The target is an ArsF family nitrophenyl compound nitroreductase subunit from Bacteroidales, or possibly one domain of it: MKKALLMLALAMGMFSCSTKSTETQTDQAQVAENVKDHVELVYFHGKQRCITCRAIEKYSQEVVDSLVTSGVPADELTFNVVDINENEAMADSYEVIGSSLYLVKFDNGQETRDNLTEFGFGYAKNKPDVFKQGLTDKIKTALK

The starting binder is a nanobody of 112 residues: EVQLVESGGGLVQAGGSLRLSCVASGITLSGRINAWYRQPPGNERDWVATIVNSKTGYADSVKGRFTVSRDNAKNTLYLQMNSLEPEDTATYYCWDQKAKIWGQGTLVTVSS

A model of the two together, with the target as the first chain:
Amino acid sequence: MKKALLMLALAMGMFSCSTKSTETQTDQAQVAENVKDHVELVYFHGKQRCITCRAIEKYSQEVVDSLVTSGVPADELTFNVVDINENEAMADSYEVIGSSLYLVKFDNGQETRDNLTEFGFGYAKNKPDVFKQGLTDKIKTALK
Amino acid sequence: EVQLVESGGGLVQAGGSLRLSCVASGITLSGRINAWYRQPPGNERDWVATIVNSKTGYADSVKGRFTVSRDNAKNTLYLQMNSLEPEDTATYYCWDQKAKIWGQGTLVTVSS
Repeated sequence: MKKALLMLALAMGMFSCSTKSTETQTDQAQVAENVKDHVELVYFHGKQRCITCRAIEKYSQEVVDSLVTSGVPADELTFNVVDINENEAMADSYEVIGSSLYLVKFDNGQETRDNLTEFGFGYAKNKPDVFKQGLTDKIKTALK
Repeated sequence: EVQLVESGGGLVQAGGSLRLSCVASGITLSGRINAWYRQPPGNERDWVATIVNSKTGYADSVKGRFTVSRDNAKNTLYLQMNSLEPEDTATYYCWDQKAKIWGQGTLVTVSS
């Protein structure tokens, strides 16, 4: 709270939050608000939803739900499901053309992407407990 | 416009009970991850409780005393707080993970 308030107030020094749009671009104010350290699990999919693709999404959601109900703050871990055909800019940024799973860490404004696609396709359908445990461990490591 | 509006805070004596409400507009809460947080005076915001579908989770400090619930027909998240202690004094916030928004908070003061 104190660090977030300081950033908002100091960045906009001459004006309240209500006047932010006049000098500083909305993108810069948005970036300042998104600097908080957190982890995002991002699953990209196309129009074709294979059995393994659905398993990755389902079990990823279950892992995130379990973590946020057992003590991980819900504002520090999110699961984003992205339709590649409806979010071309994001798909281009990640260079994805098909079903892909990424664990993304935001640490002091720096973004690190860990591609878990091979892990997801290797385990999610046939060994869901291995997938969920491994994903849980990877998320916990990223949250540190 | 998406909004979460907390209410039900106030002054209560230790050992008492209070029920907080969080009414959502612009989104439908059913099926979402929703949570309660609290910020004690001069401290960081702490996780209190989370609900997703039929699953709930609680911070150790409130287990057995607080219950999170959701009424999907009223689009409202609740926090039932029993056996309140002075250490429960805080501003309570609700959170919607998908929209990534907080409410404005409702102050709970527990006097001895």

The site spans a target helix bearing Asp65, Val68 and Thr69, a turn through Gly71, Pro73, Ala74 and Asp75, and strands bearing His38, Leu77 and Thr78. The binder's CDR1 and CDR2 meet the helix, its framework covers the turn, and its CDR3 reaches the strands. Numbering is sequential along each chain and follows no antibody scheme.

Every structure and every effect on binding here is a computational judgment, not a measurement. Each step changes the binder and compares it with the incumbent, the best design so far.

## Step 1: Positions 55 and 58

Changing Lys55 to Tyr and Tyr58 to Asp is predicted to reduce affinity. In the incumbent, both CDR2 residues face the target's Thr69, with Lys55 resting against it and Tyr58 only grazing it. The variant cannot be placed reliably, so its contacts offer no explanation, and neither change can be blamed alone. Both are discarded.

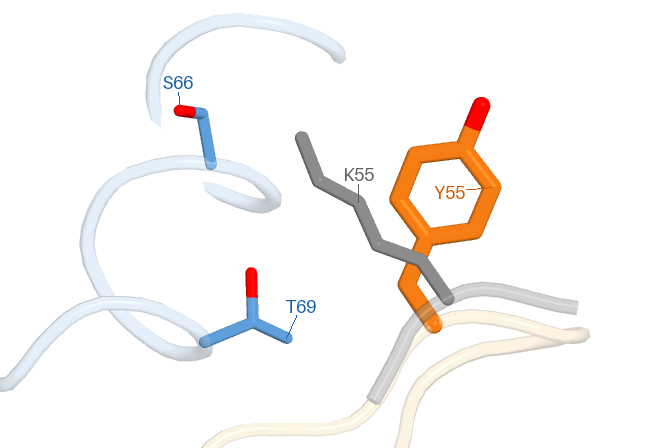
Lys55 to Tyr near the target's Ser66 and Thr69, with the old side chain gray, the new one orange and target residues blue. The close-ups each come from a single predicted structure, whose polar contacts are dashed; the text counts only contacts that most of the models share.

## Step 2: Positions 97 and 100

With Gln97 to Asn and Lys100 to Arg in CDR3, predicted binding improves. Asn97, a carbon shorter than Gln, retains the hydrogen bonds to the backbone of the target's Ala74 and Leu77 and the contact with Thr78. Position 100 exchanges a salt bridge to the target's Glu40 for packing against His38 and a hydrogen bond to Thr78. Arginine's flat guanidinium group suits both roles, although the changes share the credit. This variant becomes the incumbent.

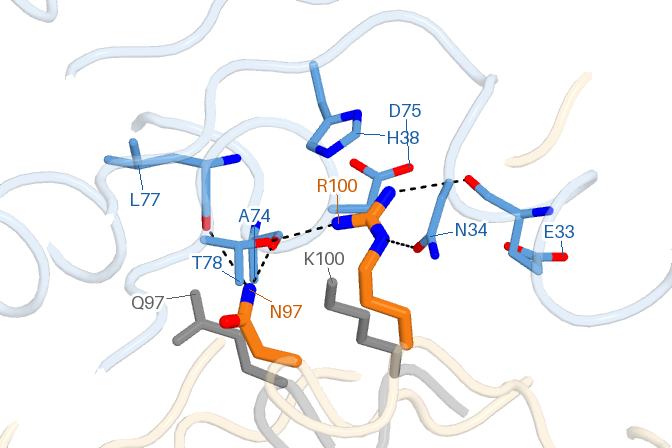
Gln97 to Asn and Lys100 to Arg, with the target's His38, Ala74, Asp75, Leu77 and Thr78.

## Step 3: Position 55

With Lys55 to Met, the modelled complex seems more tightly bound. Lysine lies against the target's Thr69, whereas methionine touches Asp65 as well. A flexible, uncharged chain may settle along the helix more readily than one whose charged tip favors water. Met55 is carried forward.

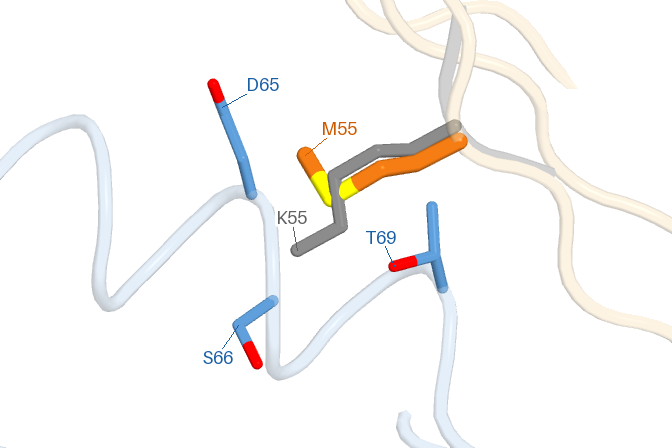
Lys55 to Met beside the target's Asp65, Ser66 and Thr69.

## Step 4: Positions 56 and 100

Introducing Thr56 to Asn and Arg100 to Ser is expected to lower binding sharply. Thr56, in CDR2, merely brushes the target's Thr69. Arg100 lies against His38 and hydrogen-bonds to Thr78 and, in this incumbent, the Asp75 backbone. Serine's short reach is the likelier cause, but the variant has no dependable placement and the changes are not separated. The incumbent stands.

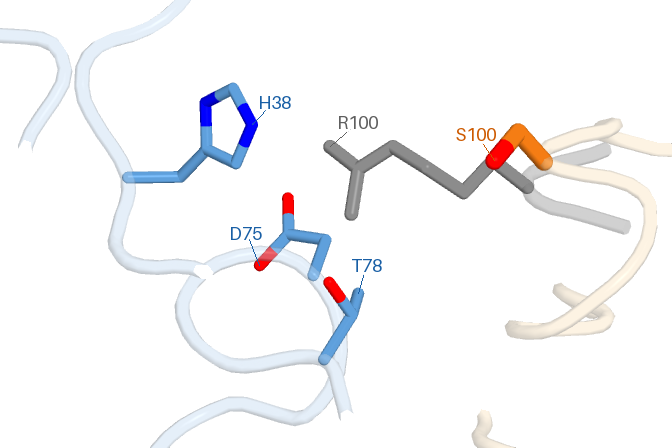
Arg100 to Ser, with the target's His38, Asp75 and Thr78.

## Step 5: Positions 57, 95 and 100

The variant with Gly57 to Ala, Trp95 to Leu and Arg100 to Tyr is predicted to perform far worse than the incumbent. Gly57, in CDR2, sits at the fringe near the target's Thr69. Trp95, in CDR3, covers Ala74 and Asp75 and hydrogen-bonds to the Ala74 backbone. Leucine offers less surface and no side-chain donor, while tyrosine lacks arginine's charge and flexibility. Any of these could matter, and the binder's position becomes uncertain. None is kept.

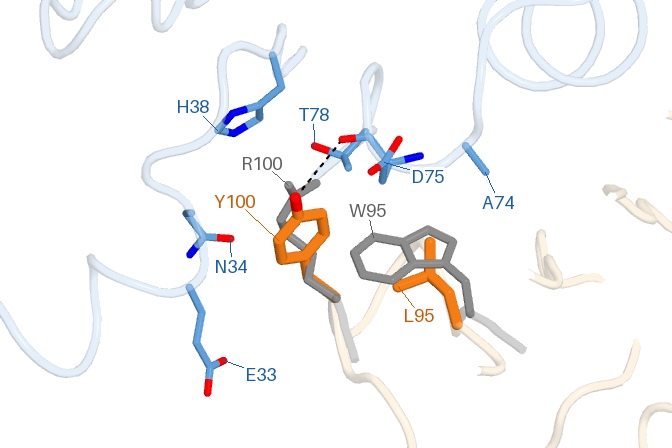
Trp95 to Leu and Arg100 to Tyr, with the target's His38, Ala74, Asp75 and Thr78.

## Step 6: Positions 34, 54 and 99

With Asn34 to Met, Ser54 to Asp and Ala99 to Ser, affinity is predicted to increase greatly. These residues, in CDR1, CDR2 and CDR3 respectively, make no consistent target contact before or after, so contacts do not explain the gain. They may help shape the loops that present neighboring side chains. All three enter the incumbent.

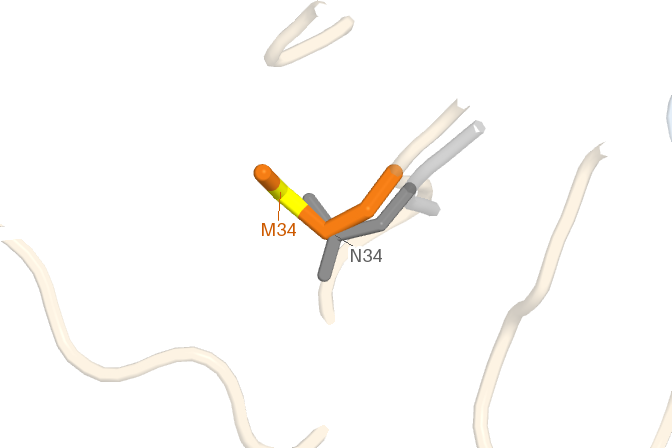
Asn34 to Met, with no target residue close enough to draw.

## Step 7: Position 100

The Arg100 to Ile substitution greatly reduces predicted affinity. Isoleucine holds none of arginine's contacts with the target's His38, Asp75 and Thr78, presumably because it is short and has no side-chain donor. Across the interface, the binder's Thr50 also loses its hydrogen bond to the target's Val68 backbone. Arg100 stays.

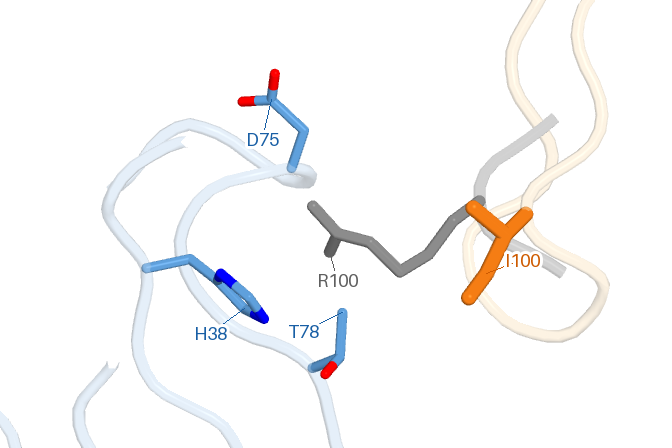
Arg100 to Ile, with the target's His38, Asp75 and Thr78.

## Step 8: Position 33

With Ile33 to Leu in CDR1, computed binding weakens markedly. Both side chains rest against the target's Val68, so the contacts do not account for the loss. These isomers differ in where they branch, which suggests that shape matters here beyond hydrophobicity. Ile33 is retained.

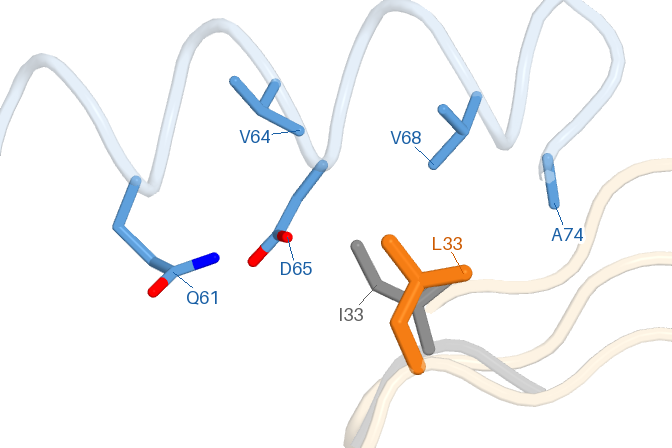
Ile33 to Leu among the target's Gln61, Val64, Asp65, Val68 and Ala74.

## Step 9: Positions 56, 95 and 100

With Thr56 to Asn, Trp95 to Arg and Arg100 to Val, the modelled complex seems far more loosely bound. Thr56 is peripheral, but Trp95 still covers the target's Ala74 and Asp75. An arginine at 95 might be expected to pair with Asp75, yet it gives up the broad ring, and valine at 100 probably cannot reach the strands. No trustworthy arrangement emerges to distinguish these effects, and all are dropped.

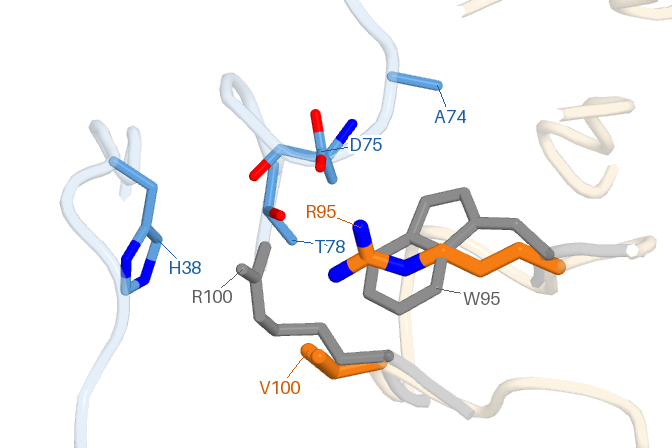
Trp95 to Arg and Arg100 to Val, with the target's His38, Ala74, Asp75 and Thr78.

## Step 10: Position 100

Introducing Arg100 to Asp is expected to lower binding severely. The variant has no reliable placement. Aspartate is short and cannot replace arginine as a donor to the target's Asp75 backbone, and its negative charge may be unwelcome near Asp75 and Glu40. The incumbent is unchanged.

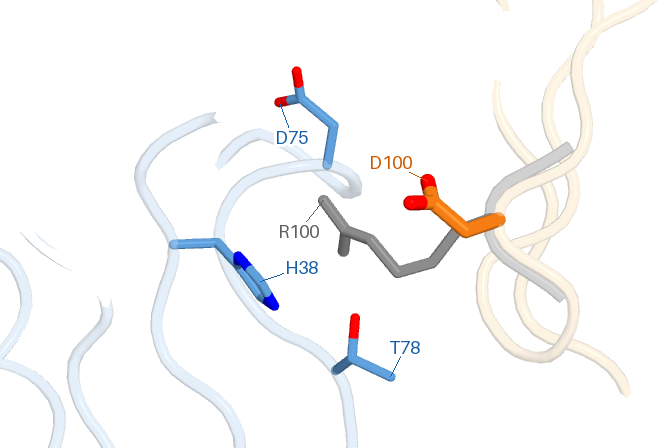
Arg100 to Asp, overlaid on the earlier design's pose, with the target's His38, Asp75 and Thr78.

## Step 11: Positions 55, 57 and 100

The variant with Met55 to Asp, Gly57 to Met and Arg100 to Gln is predicted to fare much worse than the incumbent. Its placement is uncertain, so causes can only be inferred. Asp55 would bring negative charge to where methionine touches the target's Asp65, and Met57 adds bulk near Thr69. Gln100 can donate hydrogen bonds but is shorter than arginine and neutral. All are rejected.

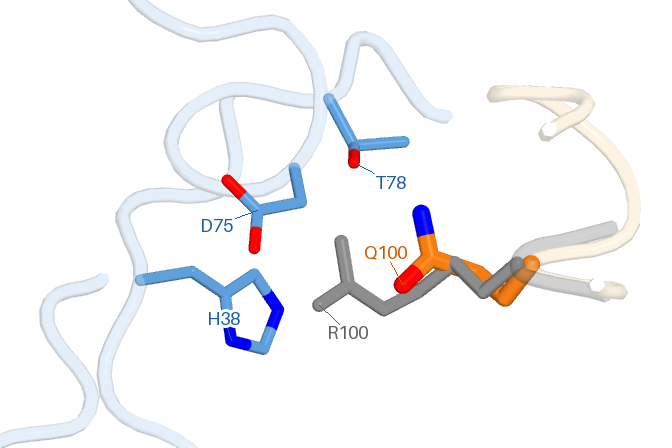
Arg100 to Gln, overlaid on the earlier design's pose, with the target's His38, Asp75 and Thr78.

## Step 12: Position 100

With Arg100 to Ser alone, predicted affinity decreases steeply. Serine makes no lasting contact with the target, and the binder's Asn97 also stops packing against the target's Thr78. A hydrogen-bonding group is apparently insufficient without reach or positive charge. This change could by itself account for step 4, and it is again discarded.

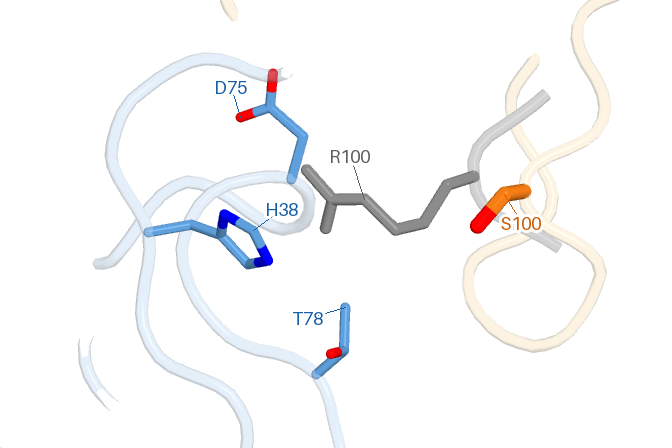
Arg100 to Ser, with the target's His38, Asp75 and Thr78.

## Step 13: Positions 34, 56 and 97

Changing Met34 to Asn, Thr56 to Ile and Asn97 to Gln greatly reduces computed affinity. Position 34 remains out of contact, and position 56 still just skims the target's Thr69, which the binder's Thr50 now touches. Gln97 keeps the backbone hydrogen bonds to Ala74 and Leu77 but leaves Thr78. The binder's Arg100, though unchanged, loses His38 and the Asp75 backbone. The longer amide may disturb CDR3, but reverting position 34 could also contribute. The incumbent stands.

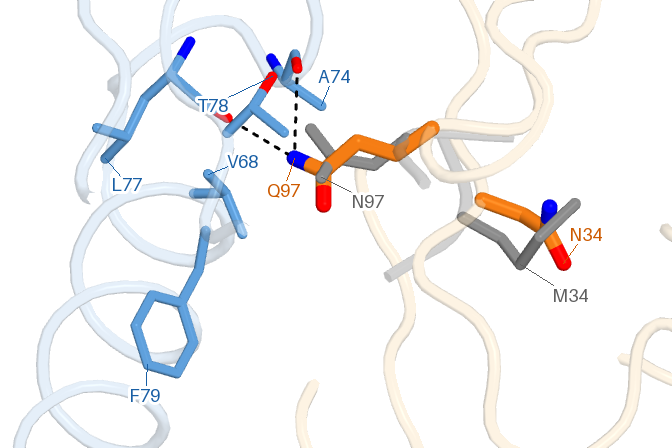
Asn97 to Gln and Met34 to Asn, with the target's Val68, Ala74, Leu77, Thr78 and Phe79.

## Step 14: Position 28

With Thr28 to Ile, predicted binding holds about steady. Neither side chain at this CDR1 position engages the target consistently, so the added hydrophobic surface seems to have nothing to bury. Thr28 stays.

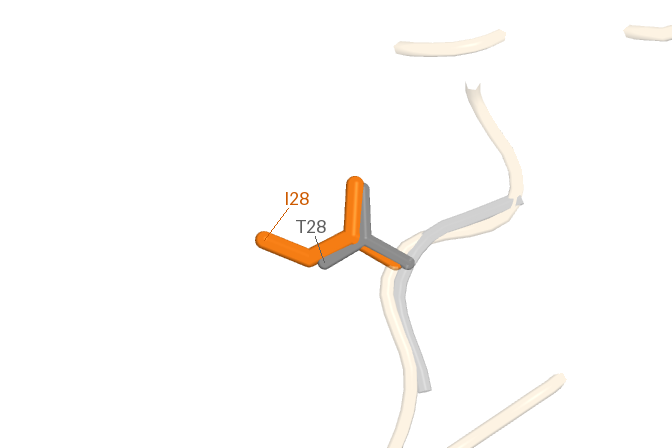
Thr28 to Ile, with no target residue close enough to draw.

## Step 15: Positions 55 and 97

With Met55 to Lys and Asn97 to Gln, the modelled complex seems much more loosely bound. Lys55 keeps the target's Thr69 but gives up Asp65, reversing step 3. Gln97 preserves asparagine's contacts, yet the binder's Trp95 loses Ala74, and Arg100 again loses His38 and the Asp75 backbone. That repetition from step 13 suggests that the shorter Asn97 helps seat Arg100, although no variant isolates it. Neither change is kept.

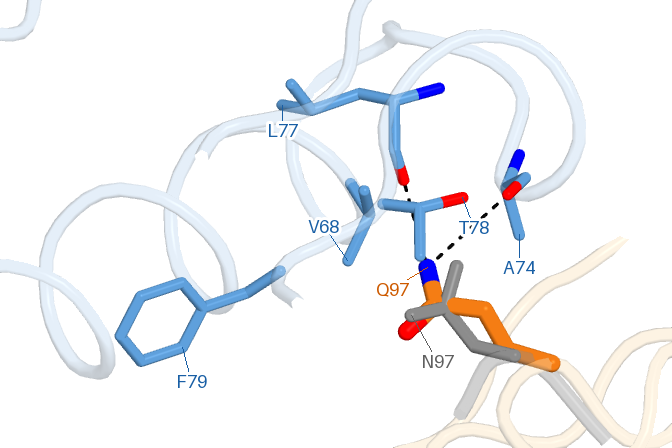
Asn97 to Gln, with the target's Val68, Ala74, Leu77, Thr78 and Phe79.

## The resulting design

The best design is the one from step 6, which carries Met34, Asp54, Met55, Asn97, Ser99 and Arg100. Its interface is confidently modelled, and it is predicted to bind far better than the starting nanobody.

Its sequence is: EVQLVESGGGLVQAGGSLRLSCVASGITLSGRIMAWYRQPPGNERDWVATIVNDMTGYADSVKGRFTVSRDNAKNTLYLQMNSLEPEDTATYYCWDNKSRIWGQGTLVTVSS

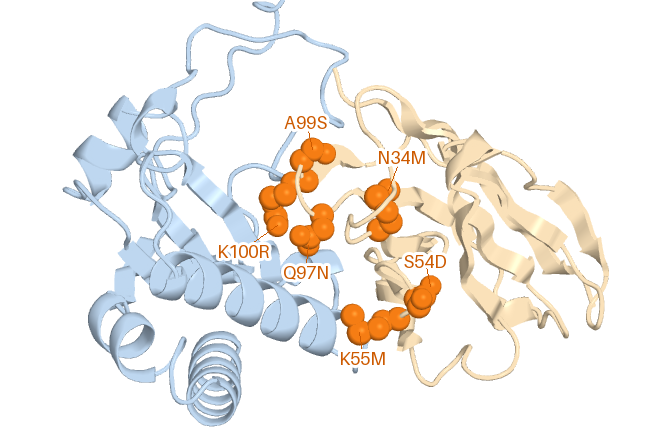
The whole final complex, with the target pale blue, the binder pale orange and side chains that differ from the start as orange spheres.

## What the target wants

At the target's strands, the predictions favor a long, positively charged donor at binder position 100, with arginine reaching His38, Thr78 and the Asp75 backbone. Beside it, they favor the short amide of Asn97, bonded to the Ala74 and Leu77 backbone.

Along the target's helix, they favor the binder's Ile33 against Val68 and a flexible, uncharged Met55 across Asp65 and Thr69. The binder's Thr50 bonds to the Val68 backbone, and Val52 meets Asp65. Aromatic binder residues cover the turn, with Trp47 over Gly71 and Pro73, and Tyr37 and Trp95 at Ala74 and Asp75. Of these supporting residues, only Trp95 is varied, and never alone. Met34, Asp54 and Ser99 are favored as a group despite making no consistent contact.

The predictions argue against short or acidic side chains at 100, leucine at 33 and lysine at 55. Less certainly, they disfavor glutamine at 97, tyrosine or aspartate at 55, and replacing the ring of Trp95.